An Antibody Fv Against a Redoxin Domain, Step by Step

The target is a redoxin domain-containing protein from Flavobacteriia. The binder, an antibody Fv made of a VH and a VL chain, covers a patch built mostly from the loop His16 to Trp24. Around it lie Lys8 on one helix, Glu74 to Phe79 at the end of another, and the strand residues Met97 to Gln99. The patch is mixed: Arg22 and Lys8 are positive, Glu19 and Glu78 negative, and Trp24, Ile77, Phe79 and Met97 greasy. Every structure and every binding effect described here is a computed prediction, and nothing has been measured.

Target: MQPTKLDKQLFLELIHDFENLRQWVYKGNKPAIIHFTAEWCAPCNEMRERLQKLAVEYNGAVEFYEVNVDEEEELAIEFGIVNIPSVLFIPEHGEPMMQPGPVAEQVLKGVIDKVLLELFRSAG

Starting binder: VH: QVQLVQSGAEVKKPGASVKVSCKASGYTFTDHFIGWFRQAPGQGLEWIGDIAPKKGNTNYNEIFKGKATMTADTSTNTAYMELSSLRSEDTAVYYCSRELAPFIFDYWGQGTLVTVSS VL: DIQMTQRPDSLSASVGDRVTMSCKSSQSINPGSIYGNPVTWYQQKPGQPPKLLIYWISIRASGVPDRFSGSGSGTDFTFTISSLQPEDIATYYCQNFRGNSLTFGQGTKVEIK

Predicted starting complex, target first:
């Protein structure tokens, strides 16, 4: 699965209207992951592959997005992106979490299962 | 070029009010919060509040609630800050500034001196 | 609210000296939040508005010379001028926020000997 590319306008429409709201108000109806990346970023290729695999595995339970920081400078500045890859984890409710740097696949799955989907009690 | 041009200096008596203007140019006014700050003579910077010009959403420092009122006019690209019930301790230079990112302010107006004297 | 305490209140140094000042917050910003540590540094020369120098702890604003730098973590943050120049005479303010509360430090005044 290919992640949806976000530009500034799509971010404002789908994620959070930071032009009008000081406080985080997520607009989506399911958890999301945003990968901040660029073409020149070699470790981002591995992250992209991991996230594509997880997008298939989770079968639409989590939305997967990508922001190219060279094309979307305003988004990179808005969120203080100095290191790529960086990954924003967005729960359906509550505060999101930014993780700078590459994230191992087992860590991604742990965050998705335990934090985004809250599945630890149902996993038996 | 991004510019914020403020209204001129004001001299007021205690109990009066003052309204400072901040005219923006060189960028899309509705895309950025405008912050308001003051600096009393010889003192540091104090945040008054900020406003999102498109919808008029405001956030105030607690100590300025009921004292300061911020508005914006998107037809003239101008933000306003009004202080009521002025006291001598309100004597300060008042600044507007454009927000670059959350609570980070990259362009500042030249300042407006408000003097409150009995 | 977060309190920001700067040290020293003032300093005097020679042209070419390395100048360092600190900013300490009363509370740590929650690590891993969307905004991380939003520590910001401004320069203000007498009779002028503040000028943004550093944001997000260590990112230099556009057009700011590379002699200016910021660092830190937790509650302790540092601003450095690697080689003081005559035009760097100013008061330097740190700033941080938590929730909707924005707080400046009291400032550090830098003078040339």
């Amino acid at each position: 699965m290919q992640p949806t590319k976000l530009d500034k306008q799509l971010f404002l429409e789908l994620i959070h209207d930071f032009e009008n709201l000081r406080q985080w108000v997520y607009k989506g109806n399911k958890p999301a992951i945003i990968h901040f990346t660029a073409e020149w970023c070699a470790p981002c290729n591995e992250m992209r592959e991991r996230l594509q695999k997880l997008a298939v595995e989770y079968n639409g339970a989590v939305e997967f997005y990508e922001v190219n920081v060279d094309e979307e400078e305003e988004l990179a500045i808005e969120f203080g992106i100095v290191n790529i890859p960086s990954v924003l984890f967005i729960p359906e409710h509550g505060e999101p979490m930014m993780q700078p740097g590459p994230v191992a696949e087992q860590v991604l799955k742990g965050v998705i299962d335990k934090v985004l989907l809250e599945l630890f009690r149902s996993a038996g | 070029q991004v510019q914020l041009v403020q209204s001129g200096a004001e001299v007021k008596k205690p109990g009066a009010s003052v309204k400072v203007s901040c005219k923006a140019s060189g960028y899309t006014f509705t895309d950025h919060f405008i912050g308001w700050f003051r600096q009393a003579p010889g003192q540091g910077l104090e945040w008054i509040g900020d406003i999102a010009p498109k919808k008029g959403n405001t956030n105030y420092n607690e100590i300025f609630k009921g004292k300061a009122t911020m508005t914006a006019d998107t037809s003239t690209n101008t933000a306003y800050m009004e202080l009521s019930s002025l006291r001598s301790e309100d004597t300060a230079v008042y600044y507007c500034s454009r927000e670059l990112a959350p609570f980070i302010f990259d362009y500042w107006g030249q300042g407006t001196l408000v003097t409150v004297s009995s | 609210d977060i309190q920001m305490t700067q040290r020293p209140d003032s300093l005097s140094a020679s042209v070419g000296d390395r100048v360092t000042m600190s900013c300490k917050s009363s509370q740590s910003i929650n690590p891993g939040s969307i905004y991380g540590n939003p520590v910001t540094w401004y320069q203000q020369k007498p009779g002028q508005p503040p000028k943004l120098l550093i944001y997000w702890i260590s990112i230099r604003a556009s057009g700011v010379p590379d002699r200016f730098s910021g660092s830190g973590s937790g509650t302790d943050f540092t601003f450095t001028i690697s080689s003081l120049q005559p035009e760097d005479i100013a008061t330097y303010y740190c700033q941080n926020f938590r929730g909707n509360s924005l707080t400046f430090g009291q400032g550090t005044k830098v003078e040339i000997k």

Residues are numbered sequentially along each chain, not by an antibody scheme. The starting design is the first template; each step changes the current template, and a change is kept only if the prediction improves.

The first step makes two substitutions: proline 102 to arginine in VH and glycine 32 to leucine in VL. Pro102, in CDR-H3, rests against the target's Glu78, while Gly32, in CDR-L1, pairs backbone to backbone with Met98. The binder with both substitutions should bind the target more avidly than the template, by a plain margin, so it becomes the new template. In the model, the side chain of Arg102 hydrogen-bonds to the backbone of Arg22, and its own backbone hydrogen-bonds to Glu78. Leu32 keeps the pairing with Met98. The longer, polar arginine probably helps by reaching more of the target, despite the like charge of Arg22, but the two changes are not separated.

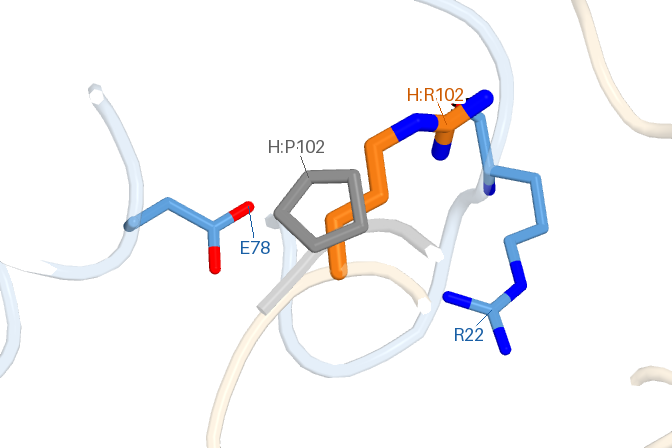
Proline 102 to arginine in VH, near the target's Arg22 and Glu78, with the old side chain in gray, the new one in orange and the target in blue. The close-ups each come from a single predicted structure, whose polar contacts are dashed; the text counts only contacts that most of the models share.

The second step takes phenylalanine 105 to tyrosine in VH. Phe105 sits in CDR-H3 and only grazes Arg22. Phenylalanine 105 to tyrosine, against the target: no real effect predicted, and the template stays as it is. Tyr105 grazes Arg22 just as lightly, so the added hydroxyl probably has little to act on.

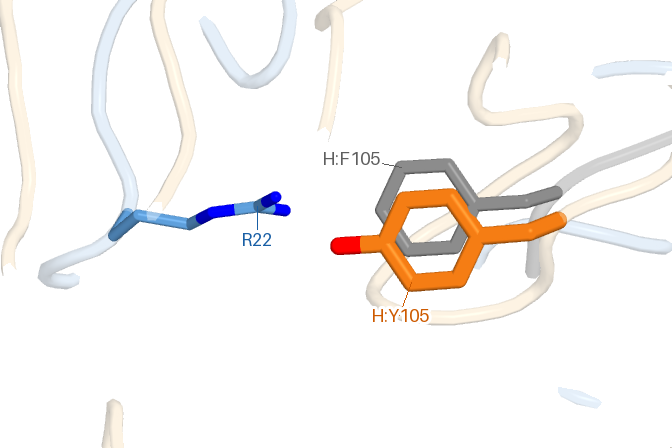
Phenylalanine 105 to tyrosine in VH, near the target's Arg22.

The third step combines three VH substitutions: phenylalanine 33 to tyrosine, lysine 55 to histidine and phenylalanine 103 to valine. Phe33 (CDR-H1) lies against Glu19, Asn20 and Arg22. Lys55 (CDR-H2) forms a salt bridge with Asp17 and touches Asn20, and Phe103 (CDR-H3) covers Arg22. Now, when it comes to this trio, predicted binding to the target gets much worse, and the template is kept. The model no longer places the binder reliably, so there are no new contacts to read. Losing a long positive charge opposite Asp17 and an aromatic ring over Arg22 may both contribute, but the blame cannot be divided.

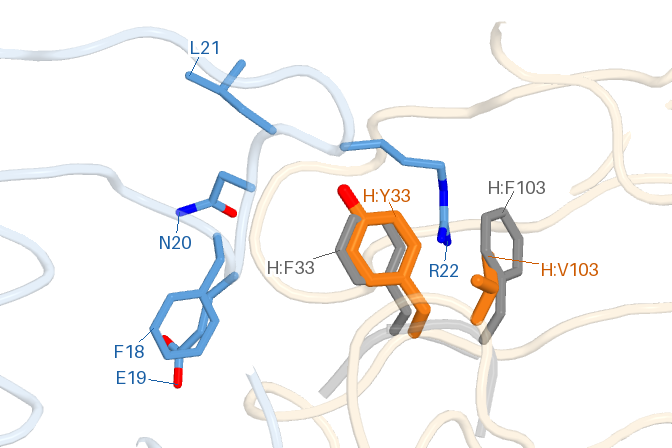
Phenylalanine 33 to tyrosine and phenylalanine 103 to valine in VH, near the target's Phe18, Glu19, Asn20, Leu21 and Arg22.

The fourth step pairs phenylalanine 103 to proline in VH with asparagine 100 to tyrosine in VL. Phe103 and Asn100 (CDR-L3) both lie against Arg22. What this pair produces, where the target is concerned, is far weaker predicted binding, and it is dropped. Pro103 has no lasting contact with the target, and Tyr100 moves over to Gln23. Both contacts with Arg22 are gone, which is a likely reason for the loss.

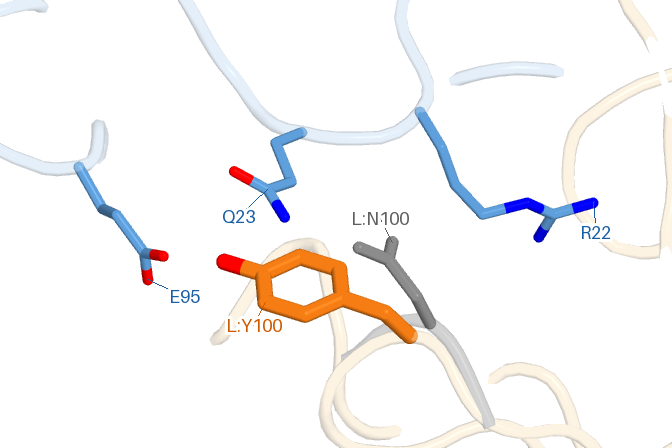
Asparagine 100 to tyrosine in VL, near the target's Arg22, Gln23 and Glu95.

The fifth step changes aspartate 31 to threonine in VH, and phenylalanine 97 to glutamine and asparagine 100 to aspartate in VL. Asp31 (CDR-H1) sits against Glu19, a residue of the same charge. Phe97 (CDR-L3) has no steady contact with the target, and Asn100 touches Arg22. The binder with these three substitutions should bind the target more avidly than the template, again by a plain margin, and it becomes the new template. Thr31 still touches Glu19, Gln97 remains out of contact, and Asp100 hydrogen-bonds to Gln23. Relief from the repulsion at Glu19 is a plausible part of the gain, though the step does not isolate it.

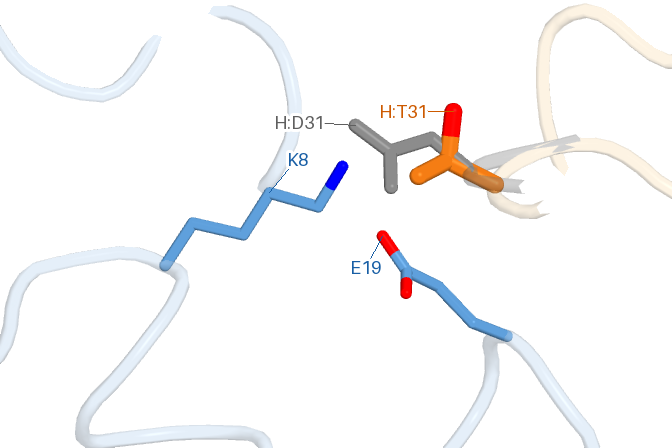
Aspartate 31 to threonine in VH, near the target's Lys8 and Glu19.

The sixth step takes threonine 31 to tyrosine in VH, alone. Thr31 rests against Glu19. Threonine 31 to tyrosine, against the target: unfavorable by prediction, so threonine stays. Tyr31 still touches Glu19, but Arg102 loses its packing against Arg22 and its backbone hydrogen bond to Glu78. The bulkier ring may disturb the neighboring contacts more than it adds.

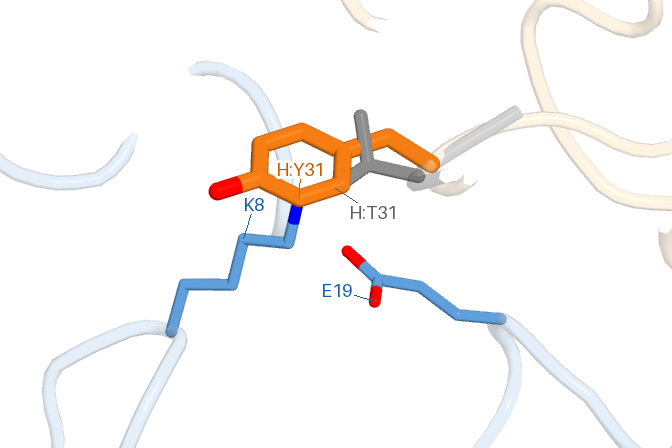
Threonine 31 to tyrosine in VH, near the target's Lys8 and Glu19.

The seventh step makes two VH substitutions, asparagine 57 to tyrosine and arginine 102 to methionine. The side chain of Asn57 (CDR-H2) hydrogen-bonds to the backbone of Asn20, and Arg102 holds Arg22 and Glu78 as before. Now, when it comes to this pair, predicted binding to the target gets much worse, and the template is unchanged. Tyr57 lies against Asn20 and Leu21 without the hydrogen bond, and Met102 makes only fleeting contact with Arg22 and Glu78. The likely cost is lost hydrogen bonding, since methionine's side chain cannot replace arginine's polar contacts.

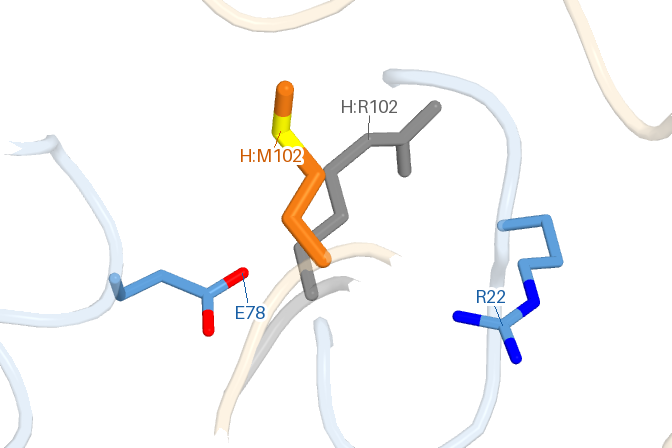
Arginine 102 to methionine in VH, near the target's Arg22 and Glu78.

The eighth step changes three VH residues: threonine 31 to isoleucine, asparagine 59 to leucine and arginine 102 to lysine. Thr31 touches Glu19, Asn59 (CDR-H2) touches Arg22, and Arg102 bridges Arg22 and Glu78. What the trio produces, where the target is concerned, is far weaker predicted binding, and none of it is kept. Ile31 and Leu59 hold their old contacts, and Lys102 still hydrogen-bonds to the backbone of Arg22. However, the backbone hydrogen bond to Glu78 disappears, as does the salt bridge between Lys55 and Asp17. Those losses may explain the drop, but not which substitution causes it.

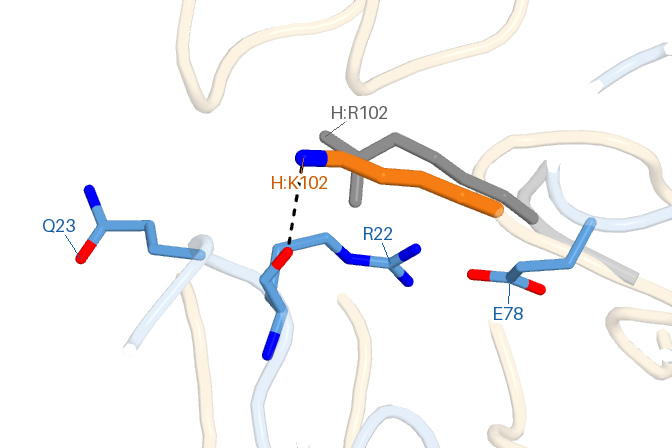
Arginine 102 to lysine in VH, near the target's Arg22, Gln23 and Glu78.

The ninth step joins threonine 31 to asparagine with phenylalanine 103 to aspartate, both in VH. Thr31 lies by Glu19 and Phe103 by Arg22. The binder with this pair should bind the target less avidly than the template, which therefore stands. Yet Asn31 keeps its contact, Asp103 forms a salt bridge with Arg22, and Lys54 gains one with Glu19. The listed contacts do not explain the loss; a new salt bridge is no guarantee of a better prediction.

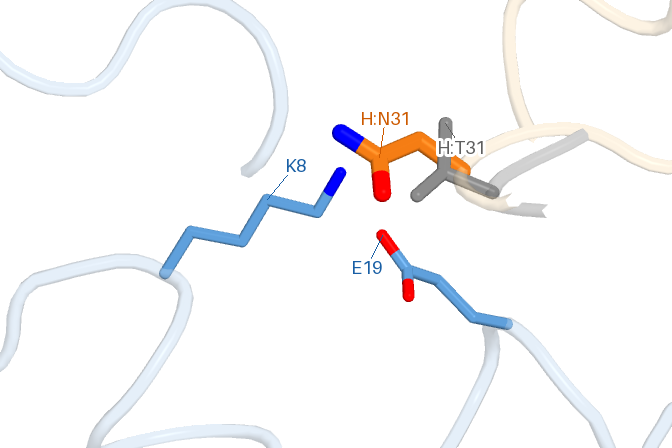
Threonine 31 to asparagine in VH, near the target's Lys8 and Glu19.

The tenth step pairs asparagine 57 to serine with alanine 101 to valine, both in VH. Asn57 hydrogen-bonds to the backbone of Asn20, and Ala101 (CDR-H3) sits against Ile77. Asparagine 57 to serine with alanine 101 to valine, against the target: strongly unfavorable by prediction, and neither is carried forward. Ser57 keeps the hydrogen bond, and Val101 reaches both Ile77 and Glu78, but the neighboring Arg102 loses its packing on Arg22 and its backbone bond to Glu78. Valine's extra bulk may push the loop out of place, though serine's share is unknown.

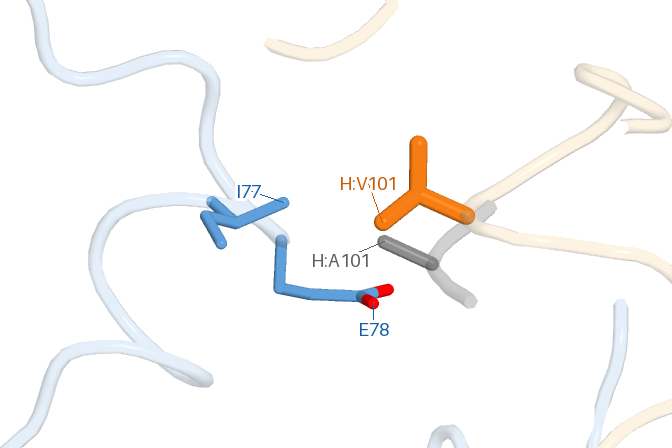
Alanine 101 to valine in VH, near the target's Ile77 and Glu78.

The eleventh step takes phenylalanine 33 to glutamate in VH. Phe33 covers Glu19, Asn20 and Arg22. Now, when it comes to phenylalanine 33 to glutamate, predicted binding to the target gets much worse, and phenylalanine stays. The whole binder settles in a different pose, where Glu33 has no steady contact with the target. A negative charge in place of a greasy ring, beside Glu19, is a likely cause.

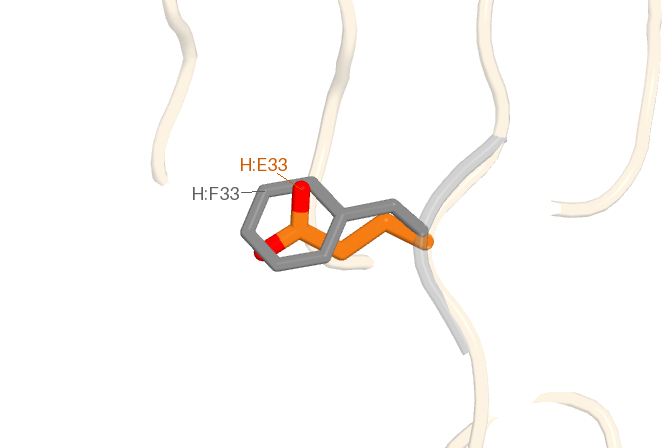
Phenylalanine 33 to glutamate in VH, with the old binder laid onto the new pose and no target residue close enough to be drawn.

The twelfth step combines alanine 52 to glutamine in VH with leucine 32 to glutamine in VL. Ala52 (CDR-H2) touches Asn20, and Leu32 pairs through its backbone with Met98. What this pair produces, where the target is concerned, is far weaker predicted binding, so both are discarded. Gln52 gains a hydrogen bond to the backbone of Glu19, and Gln32 keeps the pairing with Met98. Meanwhile Phe33 leaves Glu19, and Lys55 loses its salt bridge with Asp17. The larger residue at 52 may crowd its neighbors, but the cause is not isolated.

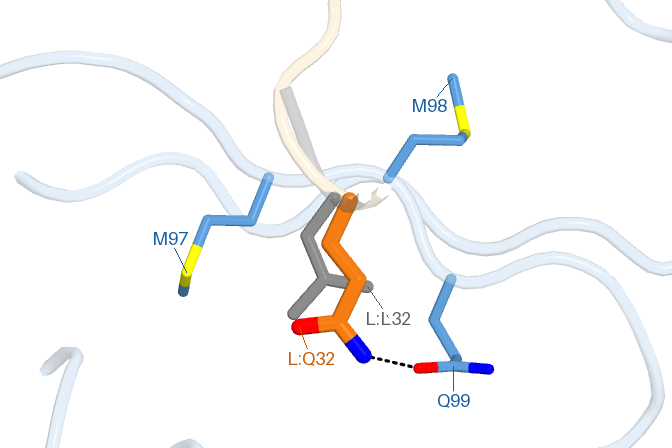
Leucine 32 to glutamine in VL, near the target's Met97, Met98 and Gln99.

The thirteenth step replaces two VH residues in CDR-H2, aspartate 50 with tryptophan and asparagine 59 with tyrosine. Asp50 forms a salt bridge with Arg22, and Asn59 lies against the same residue. The binder with this pair should bind the target far less avidly than the template, which is retained. Trp50 still touches Arg22 but cannot form the salt bridge, and Tyr59 loses steady contact. The missing negative charge opposite Arg22 is the likeliest reason.

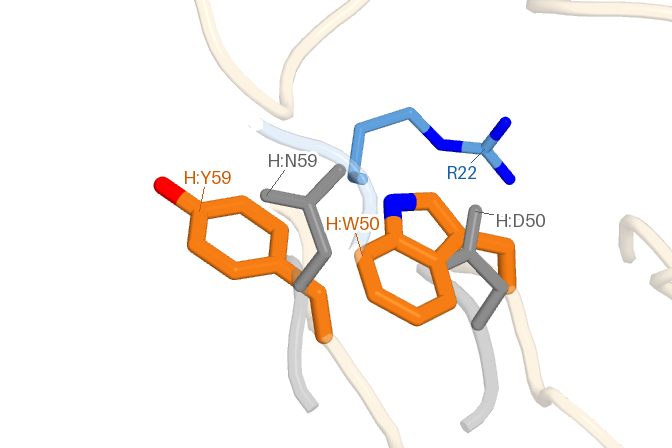
Aspartate 50 to tryptophan and asparagine 59 to tyrosine in VH, near the target's Arg22.

The fourteenth step returns to position 33, taking phenylalanine to methionine in VH. Phe33 has the same contacts as before, with Glu19, Asn20 and Arg22. Phenylalanine 33 to methionine, against the target: no real effect predicted, and the template keeps its phenylalanine. Met33 still covers Asn20 and Arg22, though not Glu19. Another large, greasy side chain seems able to do much the same job.

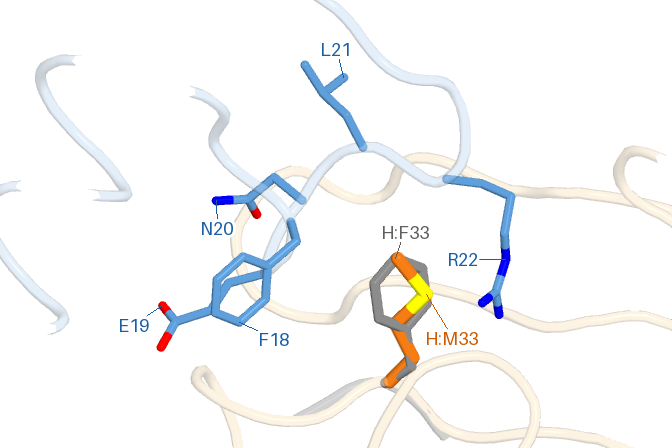
Phenylalanine 33 to methionine in VH, near the target's Phe18, Glu19, Asn20, Leu21 and Arg22.

The fifteenth step takes aspartate 106 to serine in VH. Asp106, in CDR-H3, has no steady contact with the target. Now, when it comes to aspartate 106 to serine, predicted binding to the target gets better by a plain margin, and the substitution enters the template. Ser106 does not touch the target either; the only gain listed is Ala101 reaching Glu78. Any benefit is therefore indirect, and the contacts do not fully account for it.

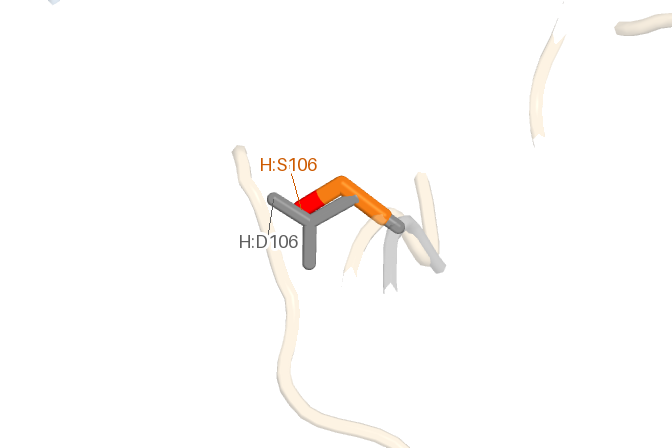
Aspartate 106 to serine in VH, with no target residue close enough to be drawn.

The sixteenth step pairs arginine 102 to phenylalanine in VH with tyrosine 55 to serine in VL. Arg102 holds Arg22 and Glu78, and Tyr55, a framework residue, lies against Ile77. What this pair produces, where the target is concerned, is weaker predicted binding, and the template stands. Phe102 keeps the backbone hydrogen bond to Glu78 but loses the polar contact with Arg22, and Ser55 no longer reaches Ile77. Both losses may matter, and the step cannot weigh them.

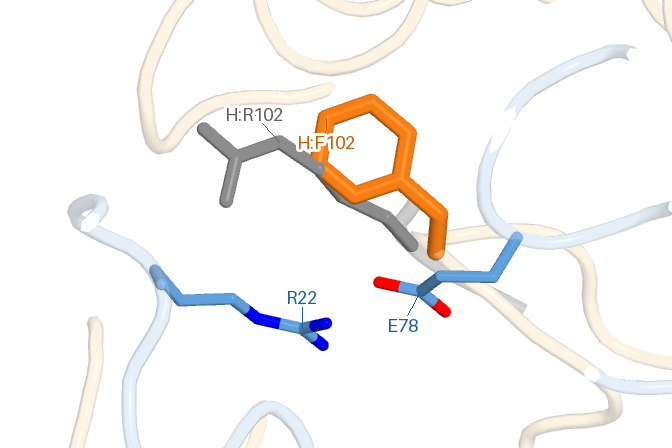
Arginine 102 to phenylalanine in VH, near the target's Arg22 and Glu78.

The best design overall is thus the template from the fifteenth step. It carries threonine 31, arginine 102 and serine 106 in VH, and leucine 32, glutamine 97 and aspartate 100 in VL. Its predicted binding is far stronger than that of the starting design.

Final binder: VH: QVQLVQSGAEVKKPGASVKVSCKASGYTFTTHFIGWFRQAPGQGLEWIGDIAPKKGNTNYNEIFKGKATMTADTSTNTAYMELSSLRSEDTAVYYCSRELARFIFSYWGQGTLVTVSS VL: DIQMTQRPDSLSASVGDRVTMSCKSSQSINPLSIYGNPVTWYQQKPGQPPKLLIYWISIRASGVPDRFSGSGSGTDFTFTISSLQPEDIATYYCQNQRGDSLTFGQGTKVEIK

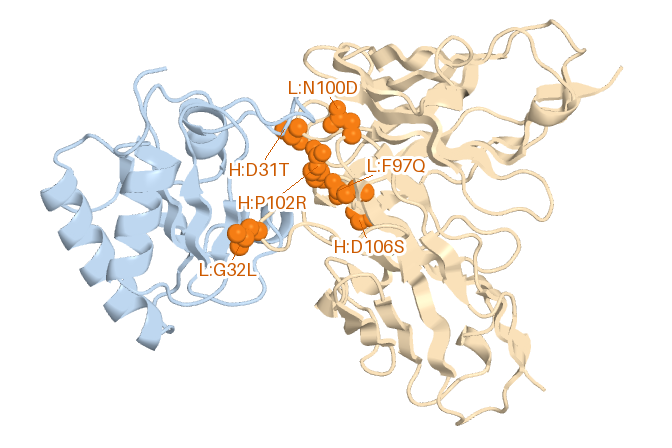
The whole final complex, with the target in pale blue, the binder in pale orange and the side chains that differ from the start as orange spheres.

What does this target want from a binder? The predictions favor a VH built around Arg22. Acidic residues at 50 and 99 form salt bridges with it; replacing Asp50 goes badly, though only alongside a change at 59, and Glu99 is never varied. Position 33 wants a large, greasy side chain: phenylalanine and methionine score alike in the predictions, while glutamate alone is very damaging. Phenylalanine is also the best residue tried at 103, although valine, proline and aspartate are each tested only in company.

Arginine is the best residue tried at 102, where its side chain meets the backbone of Arg22 and its backbone meets Glu78. Methionine, lysine and phenylalanine all accompany losses, but never alone. At 31, beside Glu19, a small, uncharged threonine looks suitable, and tyrosine is worse on its own. Lys55 suits Asp17, and Asn57 suits the backbone of Asn20, with the caution that both are changed only in combinations. Small residues at 52 and 101 also seem safest, on equally mixed evidence.

In VL, Ile34, Trp56 and Ile59 cover the greasy area around Trp24, Phe79 and Val82, but none of them is varied, so their importance is inferred from contacts alone. The things to avoid are negative charge near Glu19, extra bulk where CDR loops already fit closely, and trading away the partners of Arg22. The aspartate 106 result adds a last lesson: a residue that never touches the target can still shift the prediction.